Designing a minibinder against a Micromonosporaceae regulatory protein

The target was a regulatory protein from Micromonosporaceae, possibly just one domain of it: MKIYVDTAGKQLTASKDPEPKNDQHGKQRNEKDTGRPLWSTQVFVMDETGGEVIAVTTAGEKPSVRQGQLVQPVQLEAVPWSMEQNGKARSGVSFRAAEIKAVEVRTAK

The starting minibinder was: QKYSDLYLVMRFKQKIRGKTIRYDFFVGEDGKLFFSENGKKPKEIKFEDAQSKIQELAENFENASIEYLKKLQ

The two are predicted to dock like this:
Amino acid sequence: MKIYVDTAGKQLTASKDPEPKNDQHGKQRNEKDTGRPLWSTQVFVMDETGGEVIAVTTAGEKPSVRQGQLVQPVQLEAVPWSMEQNGKARSGVSFRAAEIKAVEVRTAK
Amino acid sequence: QKYSDLYLVMRFKQKIRGKTIRYDFFVGEDGKLFFSENGKKPKEIKFEDAQSKIQELAENFENASIEYLKKLQ
Repeated sequence: MKIYVDTAGKQLTASKDPEPKNDQHGKQRNEKDTGRPLWSTQVFVMDETGGEVIAVTTAGEKPSVRQGQLVQPVQLEAVPWSMEQNGKARSGVSFRAAEIKAVEVRTAK
Repeated sequence: QKYSDLYLVMRFKQKIRGKTIRYDFFVGEDGKLFFSENGKKPKEIKFEDAQSKIQELAENFENASIEYLKKLQ
């Protein structure tokens, strides 16, 4: 089951330039079935209740956004994960999107 | 003492009359927003004010820089 995140009423800002999503050896990872290169974009998400930073993974071309820009991820998905290591359960949530677009600021949205 | 429960999430730099002004945005553990100028003590900021300030910095400053610093000391 896919979990899509509703961003209505939120402001999303790229808090860093997009970076290659690398493995622990510094080599850019690829999407498993397509071979497309992975990118990670840190995004500061805020609304009236507060803020948080998430890392959004995309595959393919480097997102055409830069740090400080308002952005809108397309089909933002929250991906829960869990694993067990030495009898300890660990879990978290990762994020991915079909793409990340810069938002035009002409009319505050 | 420093802001041990605050995380720096965005930093902008702006040059005005040859001086660099640094704008820092932080998030607390409960998600509250904080803002600081030039390394001063972060003060809580309302969403609407943070929203407007970020839009101003992004829209009007060609050279906005974002640096991530772990907890300040």

Nothing was measured in a lab, so every structure and every effect on binding described here is a computed prediction.

Round 1. A50G and E59N together changed the binder's helix, where Ala50 had rested on the target's Met46 and Glu59 on its Val105. The pair badly underperformed the starting design in silico, so that design remained the template, the best so far and the base for further mutations. The variant could not be reliably placed on the target. Glycine removes a methyl group and tends to loosen helices, a plausible cause, though neither mutation was tested alone.

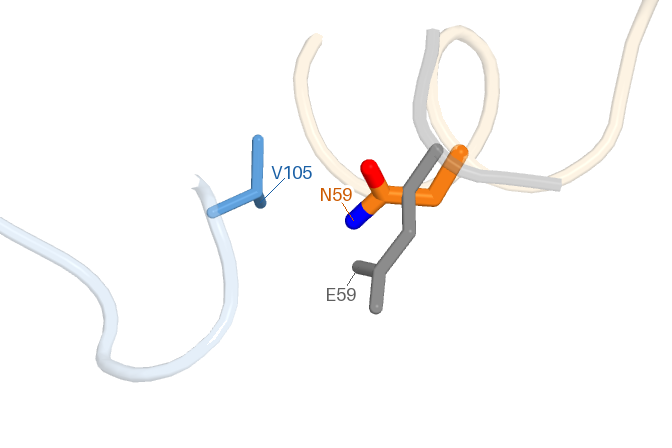
E59N near target Val105, with the variant laid onto the earlier pose, the old side chain in gray, the new one in orange and the target in blue. Each close-up shows one of several predicted models, with close polar atoms joined by dashes; some don't hold up in repeat predictions, and the text doesn't count them.

Round 2. I54G and Q55S shortened neighbouring helix residues. Ile54 had packed against the target's Phe44 and Met46, while Gln55 had hydrogen-bonded to its Gln11 and touched its Leu70. The modelled interface deteriorated sharply, leaving no dependable pose. Lost hydrophobic packing, a lost hydrogen bond or a floppier helix could each have contributed.

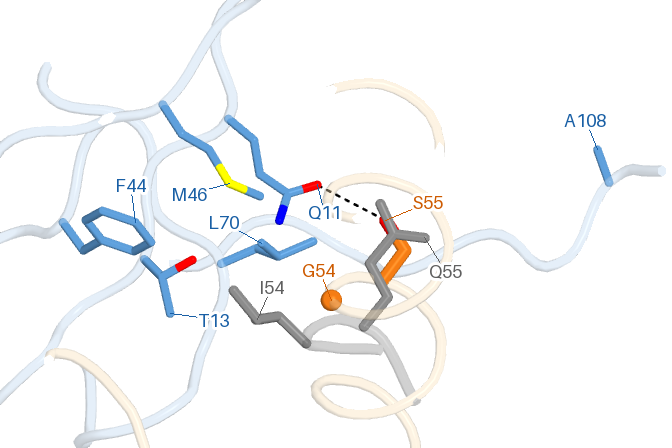
I54G and Q55S among target residues including Gln11, Phe44, Met46 and Leu70.

Round 3. V9I added one carbon to a residue on the binder's first strand that sat against target Phe44 and Val53. This was expected to hurt binding. No trustworthy pose emerged, so it is only an inference that valine already filled the available space.

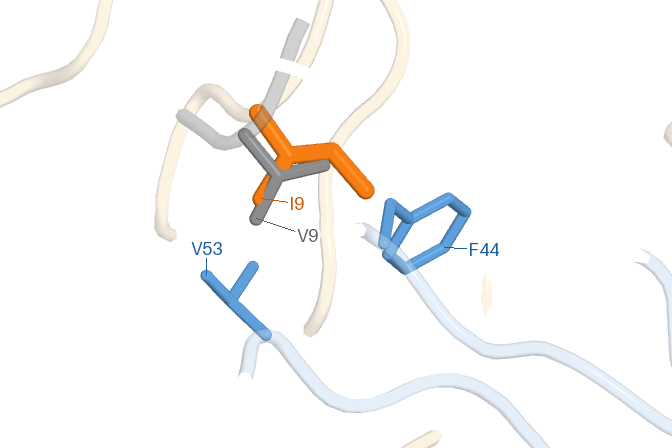
V9I beside target Phe44 and Val53.

Round 4. E67N removed a negative charge from a helix position with no lasting target contact. The variant outperformed the template in silico and replaced it. Asn67 made no stable contact either, but binder Phe61 now leaned on target Gln67. Any effect was presumably indirect, as the contacts at the mutated site do not explain it.

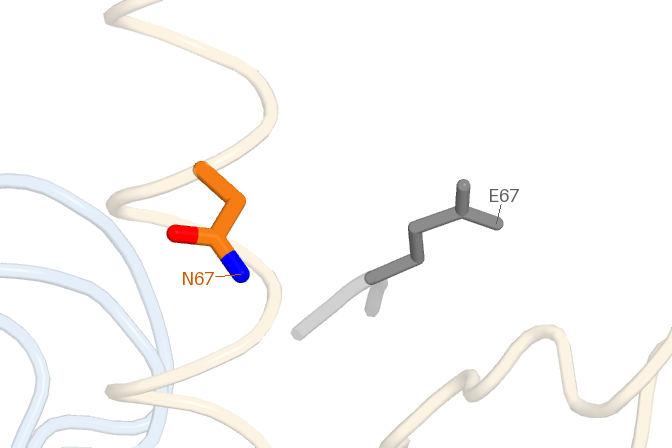
E67N with the old binder laid onto the new pose and no target residue near enough to draw.

Round 5. F47Y put a hydroxyl on a helix residue whose ring lay against target Met46, Asp47 and Glu48. Small as the change was, it was expected to hurt severely, and the binder's position became uncertain. The site may favor a wholly nonpolar ring, lacking either the room or a bonding partner for a polar tip.

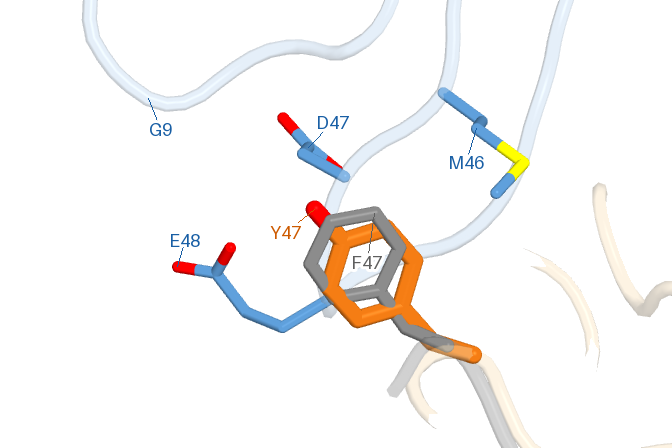
F47Y with target Gly9, Met46, Asp47 and Glu48.

Round 6. E62Y replaced a helix glutamate that only grazed target Gln69. In silico, the variant underperformed by a wide margin. Tyr62 found no stable partner, and binder Phe61 came away from target Gln67. A bulky ring may suit this polar edge poorly, although the contacts hardly account for so large a drop.

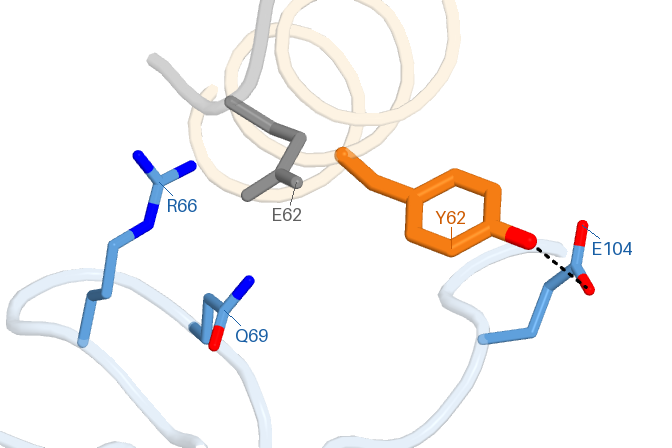
E62Y near target Arg66, Gln69 and Glu104.

Round 7. F12Y added a hydroxyl to a ring on the first strand that rested on target Gly68. The modelled interface improved, and this variant became the template. Tyr12 kept the packing and also hydrogen-bonded to the backbone of Gly68. Elsewhere, binder Met10, Glu59 and Ile66 gained contacts with target Gly68, Thr107 and Ser15 respectively, while binder Phe61 left target Gln67. Glycine has no side chain to shield its backbone, which probably let tyrosine add a bond while preserving the ring's fit.

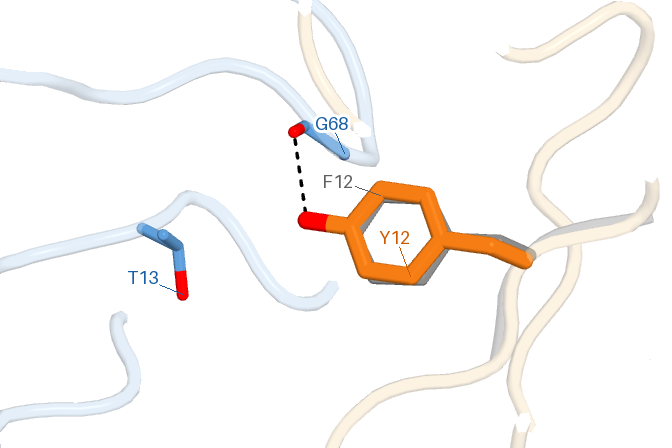
F12Y next to target Thr13 and Gly68.

Round 8. I66V trimmed a helix residue that touched target Ser15, Lys16 and Gln67. Predicted binding was about the same, and the template stayed. Val66 merely brushed Ser15 and Gln67, and binder Glu59 lost target Thr107, suggesting that these contacts contributed little.

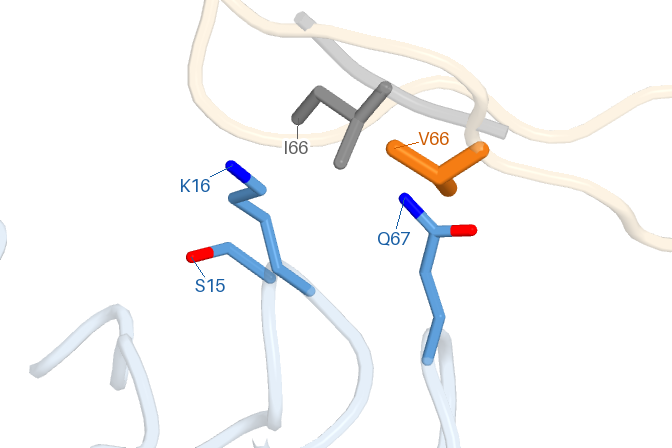
I66V facing target Ser15, Lys16 and Gln67.

Round 9. E59L and S65R were made together on the helix. Glu59 had lain against target Val105 and Thr107, and Ser65 had scarcely reached target Gln67. The combination was expected to help, and both mutations entered the template. Leu59 kept the same partners, while Arg65 packed against target Arg66 despite their like charges. Binder Glu62 formed a salt bridge with that arginine, and binder Arg11 gained a backbone hydrogen bond to target Gln67. Meanwhile binder Phe61 lost target Arg66 and Gly68, and binder Ile66 lost target Ser15. Either leucine's nonpolar surface or the new arrangement around Arg66 might explain the gain, but this round could not separate them.

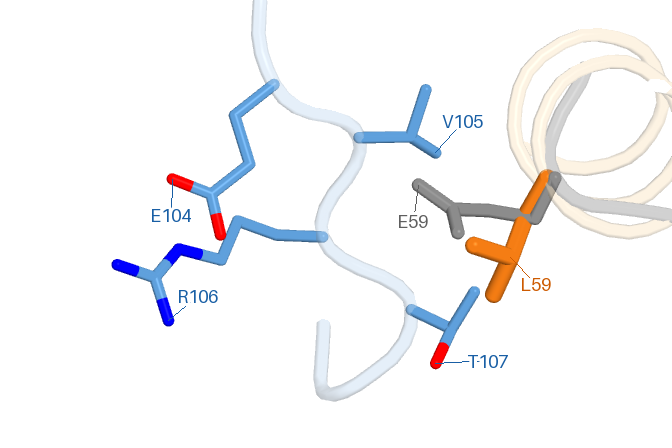
E59L alongside target Glu104, Val105, Arg106 and Thr107.

Round 10. I66V was tried on the updated template, in which Ile66 no longer had a consistent target contact. The modelled interface was essentially unchanged, so isoleucine stayed. Val66 was equally unengaged, as would fit a position outside the working interface.

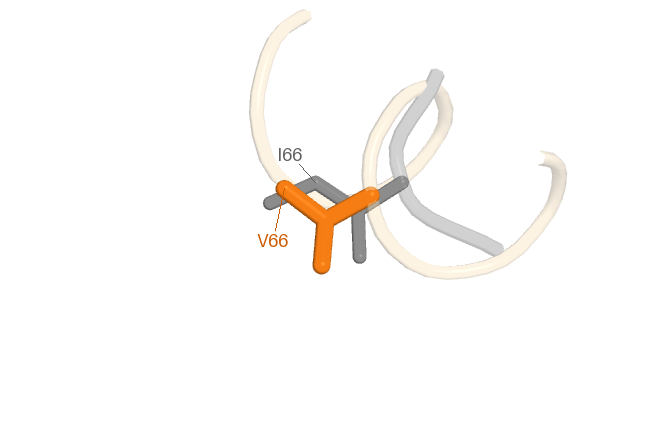
I66V, with no target residue close enough to show.

Round 11. K13L exchanged a charged residue for a hydrophobic one on the first strand, where Lys13 had no regular partner on the target. The variant ran level with the template in silico and was not kept. Leu13 found no partner either. The backbone hydrogen bond between binder Arg11 and target Gln67 disappeared, apparently at little cost.

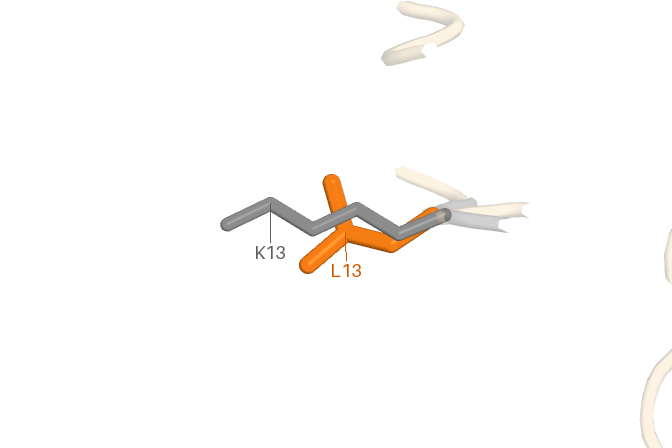
K13L, with no target residue within drawing distance.

Round 12. F47R introduced a positive charge where the binder's phenyl ring had covered target Met46, Asp47 and Glu48. The modelled interface deteriorated greatly. Arg47 touched both acidic residues and hydrogen-bonded to the backbone of Asp47, but no longer packed against Met46. Binder Ile54 also lost Met46, though Leu33 picked it up, and binder Val27 lost target Phe44. The new polar contact seemingly could not make up for the disturbed hydrophobic packing.

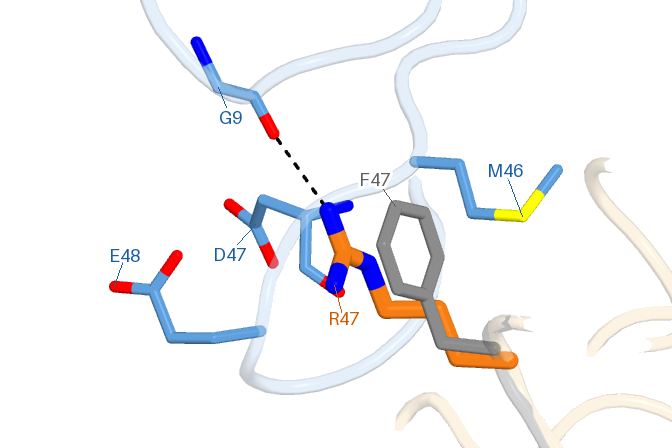
F47R among target Gly9, Met46, Asp47 and Glu48.

Round 13. L59S and R65A shrank two helix residues: Leu59, which had touched target Val105 and Thr107, and Arg65, which had lain along target Arg66. Together they were expected to hurt. Ser59 retained only Val105, and Ala65 hardly reached Arg66. Binder Glu62 lost its salt bridge, and binder Ile54 slipped off target Phe44. Reduced packing at either mutated site could have been responsible.

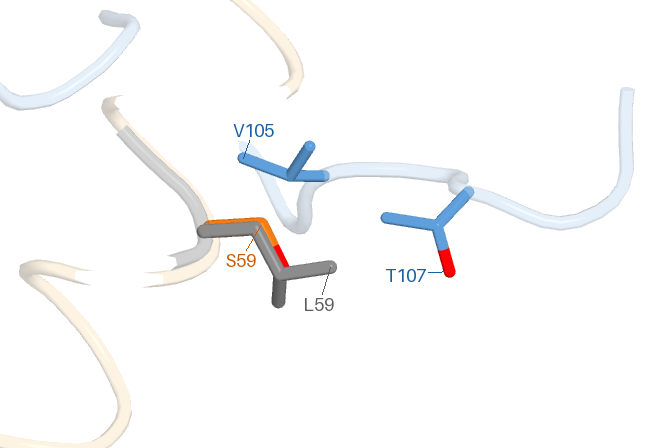
L59S near target Val105 and Thr107.

Round 14. L59S was then made alone, again replacing the leucine that met target Val105 and Thr107. It was expected neither to help nor to hurt, and Leu59 was retained. Ser59 once more touched only Val105, but this time the salt bridge survived. That points to R65A as the source of the previous round's loss, at least alongside Ser59, perhaps because the long arginine helped hold target Arg66 near binder Glu62.

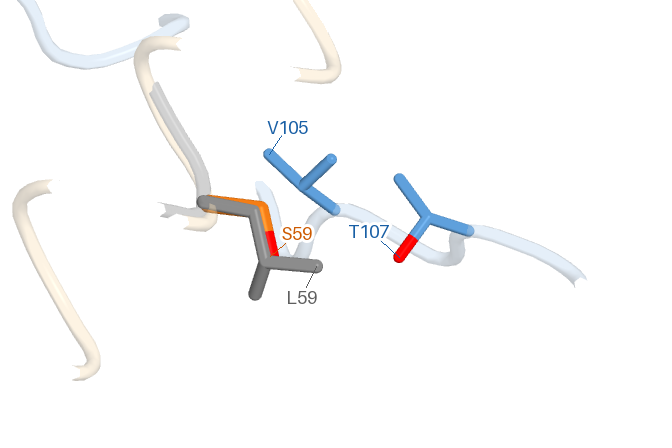
The single mutation L59S with target Val105 and Thr107.

Round 15. F47K put a flexible, positively charged chain in place of the ring that lay on target Met46, Asp47 and Glu48. This variant underperformed heavily in silico. Lys47 contacted only Asp47, binder Ala50 and Ile54 both lost Met46, and binder Val27 lost target Phe44. Binder Leu33 did reach Met46, and Gln51 gained a backbone hydrogen bond to target Gln11. Taken with tyrosine and arginine, lysine suggests that this position needs a well-fitted nonpolar group against Met46, despite the acidic residues next door.

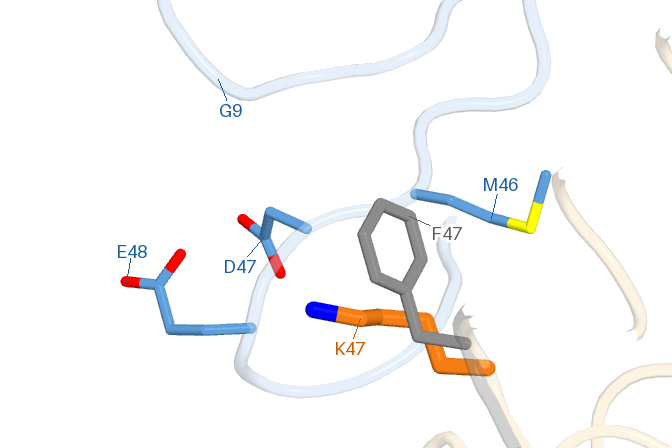
F47K beside target Gly9, Met46, Asp47 and Glu48.

Round 16. S4K lengthened a binder loop residue that had no persistent contact with the target. The modelled interface neither improved nor deteriorated, and the template stood. Lys4 also went without a partner, so its charge probably had little to act on.

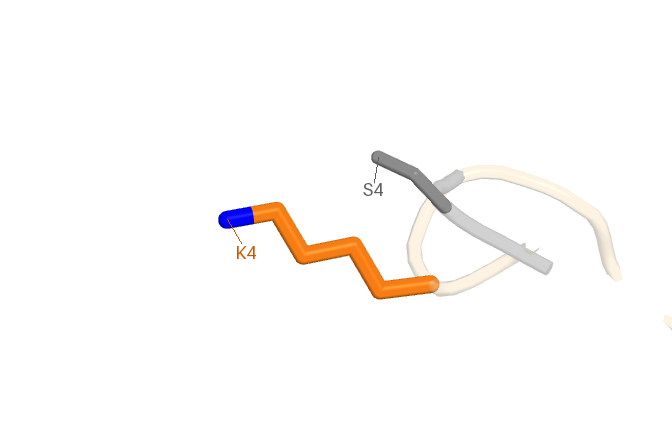
S4K, with no target residue near enough to appear.

Round 17. L59I moved the branch point of the helix side chain that rested on target Val105 and Thr107. In silico the variant roughly matched the template, which kept its leucine. Ile59 touched Val105 alone, just as serine had, another sign that the Thr107 contact was dispensable.

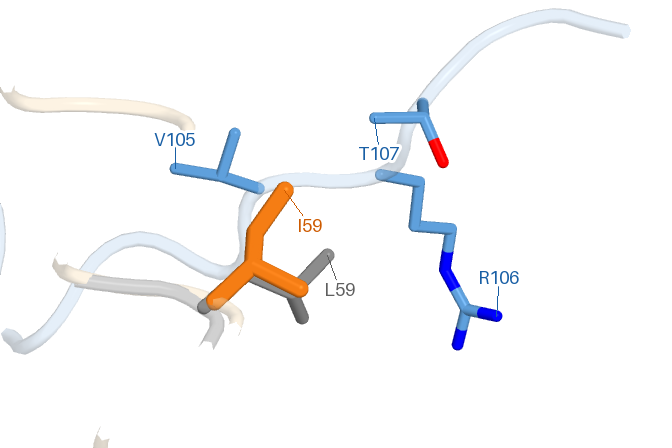
L59I next to target Val105, Arg106 and Thr107.

Round 18. N67E restored the original glutamate at a helix position that still had no firm target contact. No appreciable change in binding was predicted, and Asn67 stayed. Glu67 remained unengaged, while binder Arg11 lost its backbone hydrogen bond to target Gln67. The benefit of asparagine in round 4 may therefore have depended on the earlier template, for reasons the contacts do not reveal.

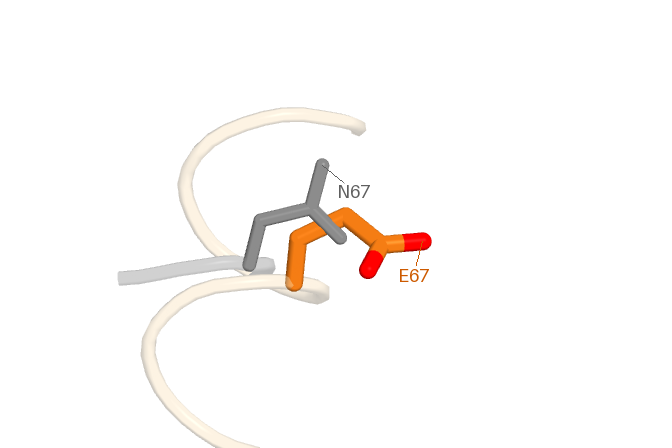
N67E, with no target residue close enough to include.

The best design overall came from round 9. It carried F12Y, E59L, S65R and E67N, far outperformed the starting design in silico, and had a confidently predicted interface.

Its sequence was: QKYSDLYLVMRYKQKIRGKTIRYDFFVGEDGKLFFSENGKKPKEIKFEDAQSKIQELALNFENARINYLKKLQ

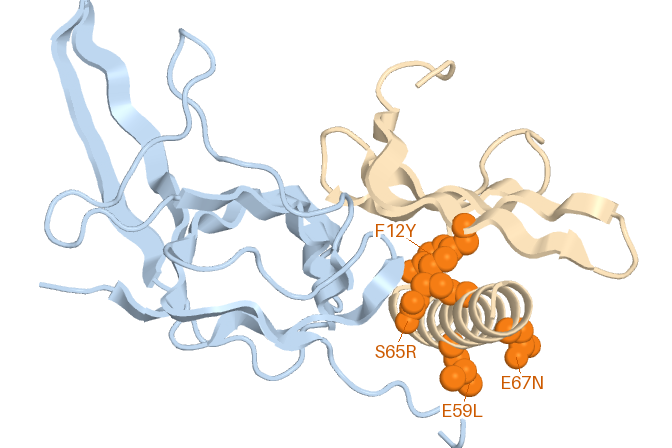
The whole final complex, with the target in pale blue, the binder in pale orange and side chains that differ from the start as orange spheres.

The predictions favor a binder that covers the target's Phe44 and Met46 with closely fitting nonpolar side chains. In the final model, binder Val9, Met10, Val27, Leu33 and Ile54 gathered on Phe44, while Phe47, Ala50, Gln51 and Ile54 met Met46. Phenylalanine was strongly preferred at binder position 47, and valine did better than isoleucine at position 9.

Around that core, the predictions favor well-placed polar contacts. Tyrosine at binder position 12 both packed against target Gly68 and bonded to its backbone. Binder Gly31 paired backbone to backbone with target Gly51, and binder Gln55 hydrogen-bonded to target Gln11. At the target's Arg66, the preferred arrangement was a salt bridge from binder Glu62 with Arg65 alongside. Binder position 59 accepted leucine, isoleucine or serine, and the swaps tried at positions 4, 13, 66 and 67 made little difference to the final template.

The predictions argue against a hydroxyl or a positive charge at binder position 47, tyrosine at 62 and probably alanine at 65. Glycine at helix positions 50 and 54 also looks best avoided, though each was tested only with a second mutation. Above all, they favor keeping the packing on Met46 over trading it for a charge match with the acidic residues beside it.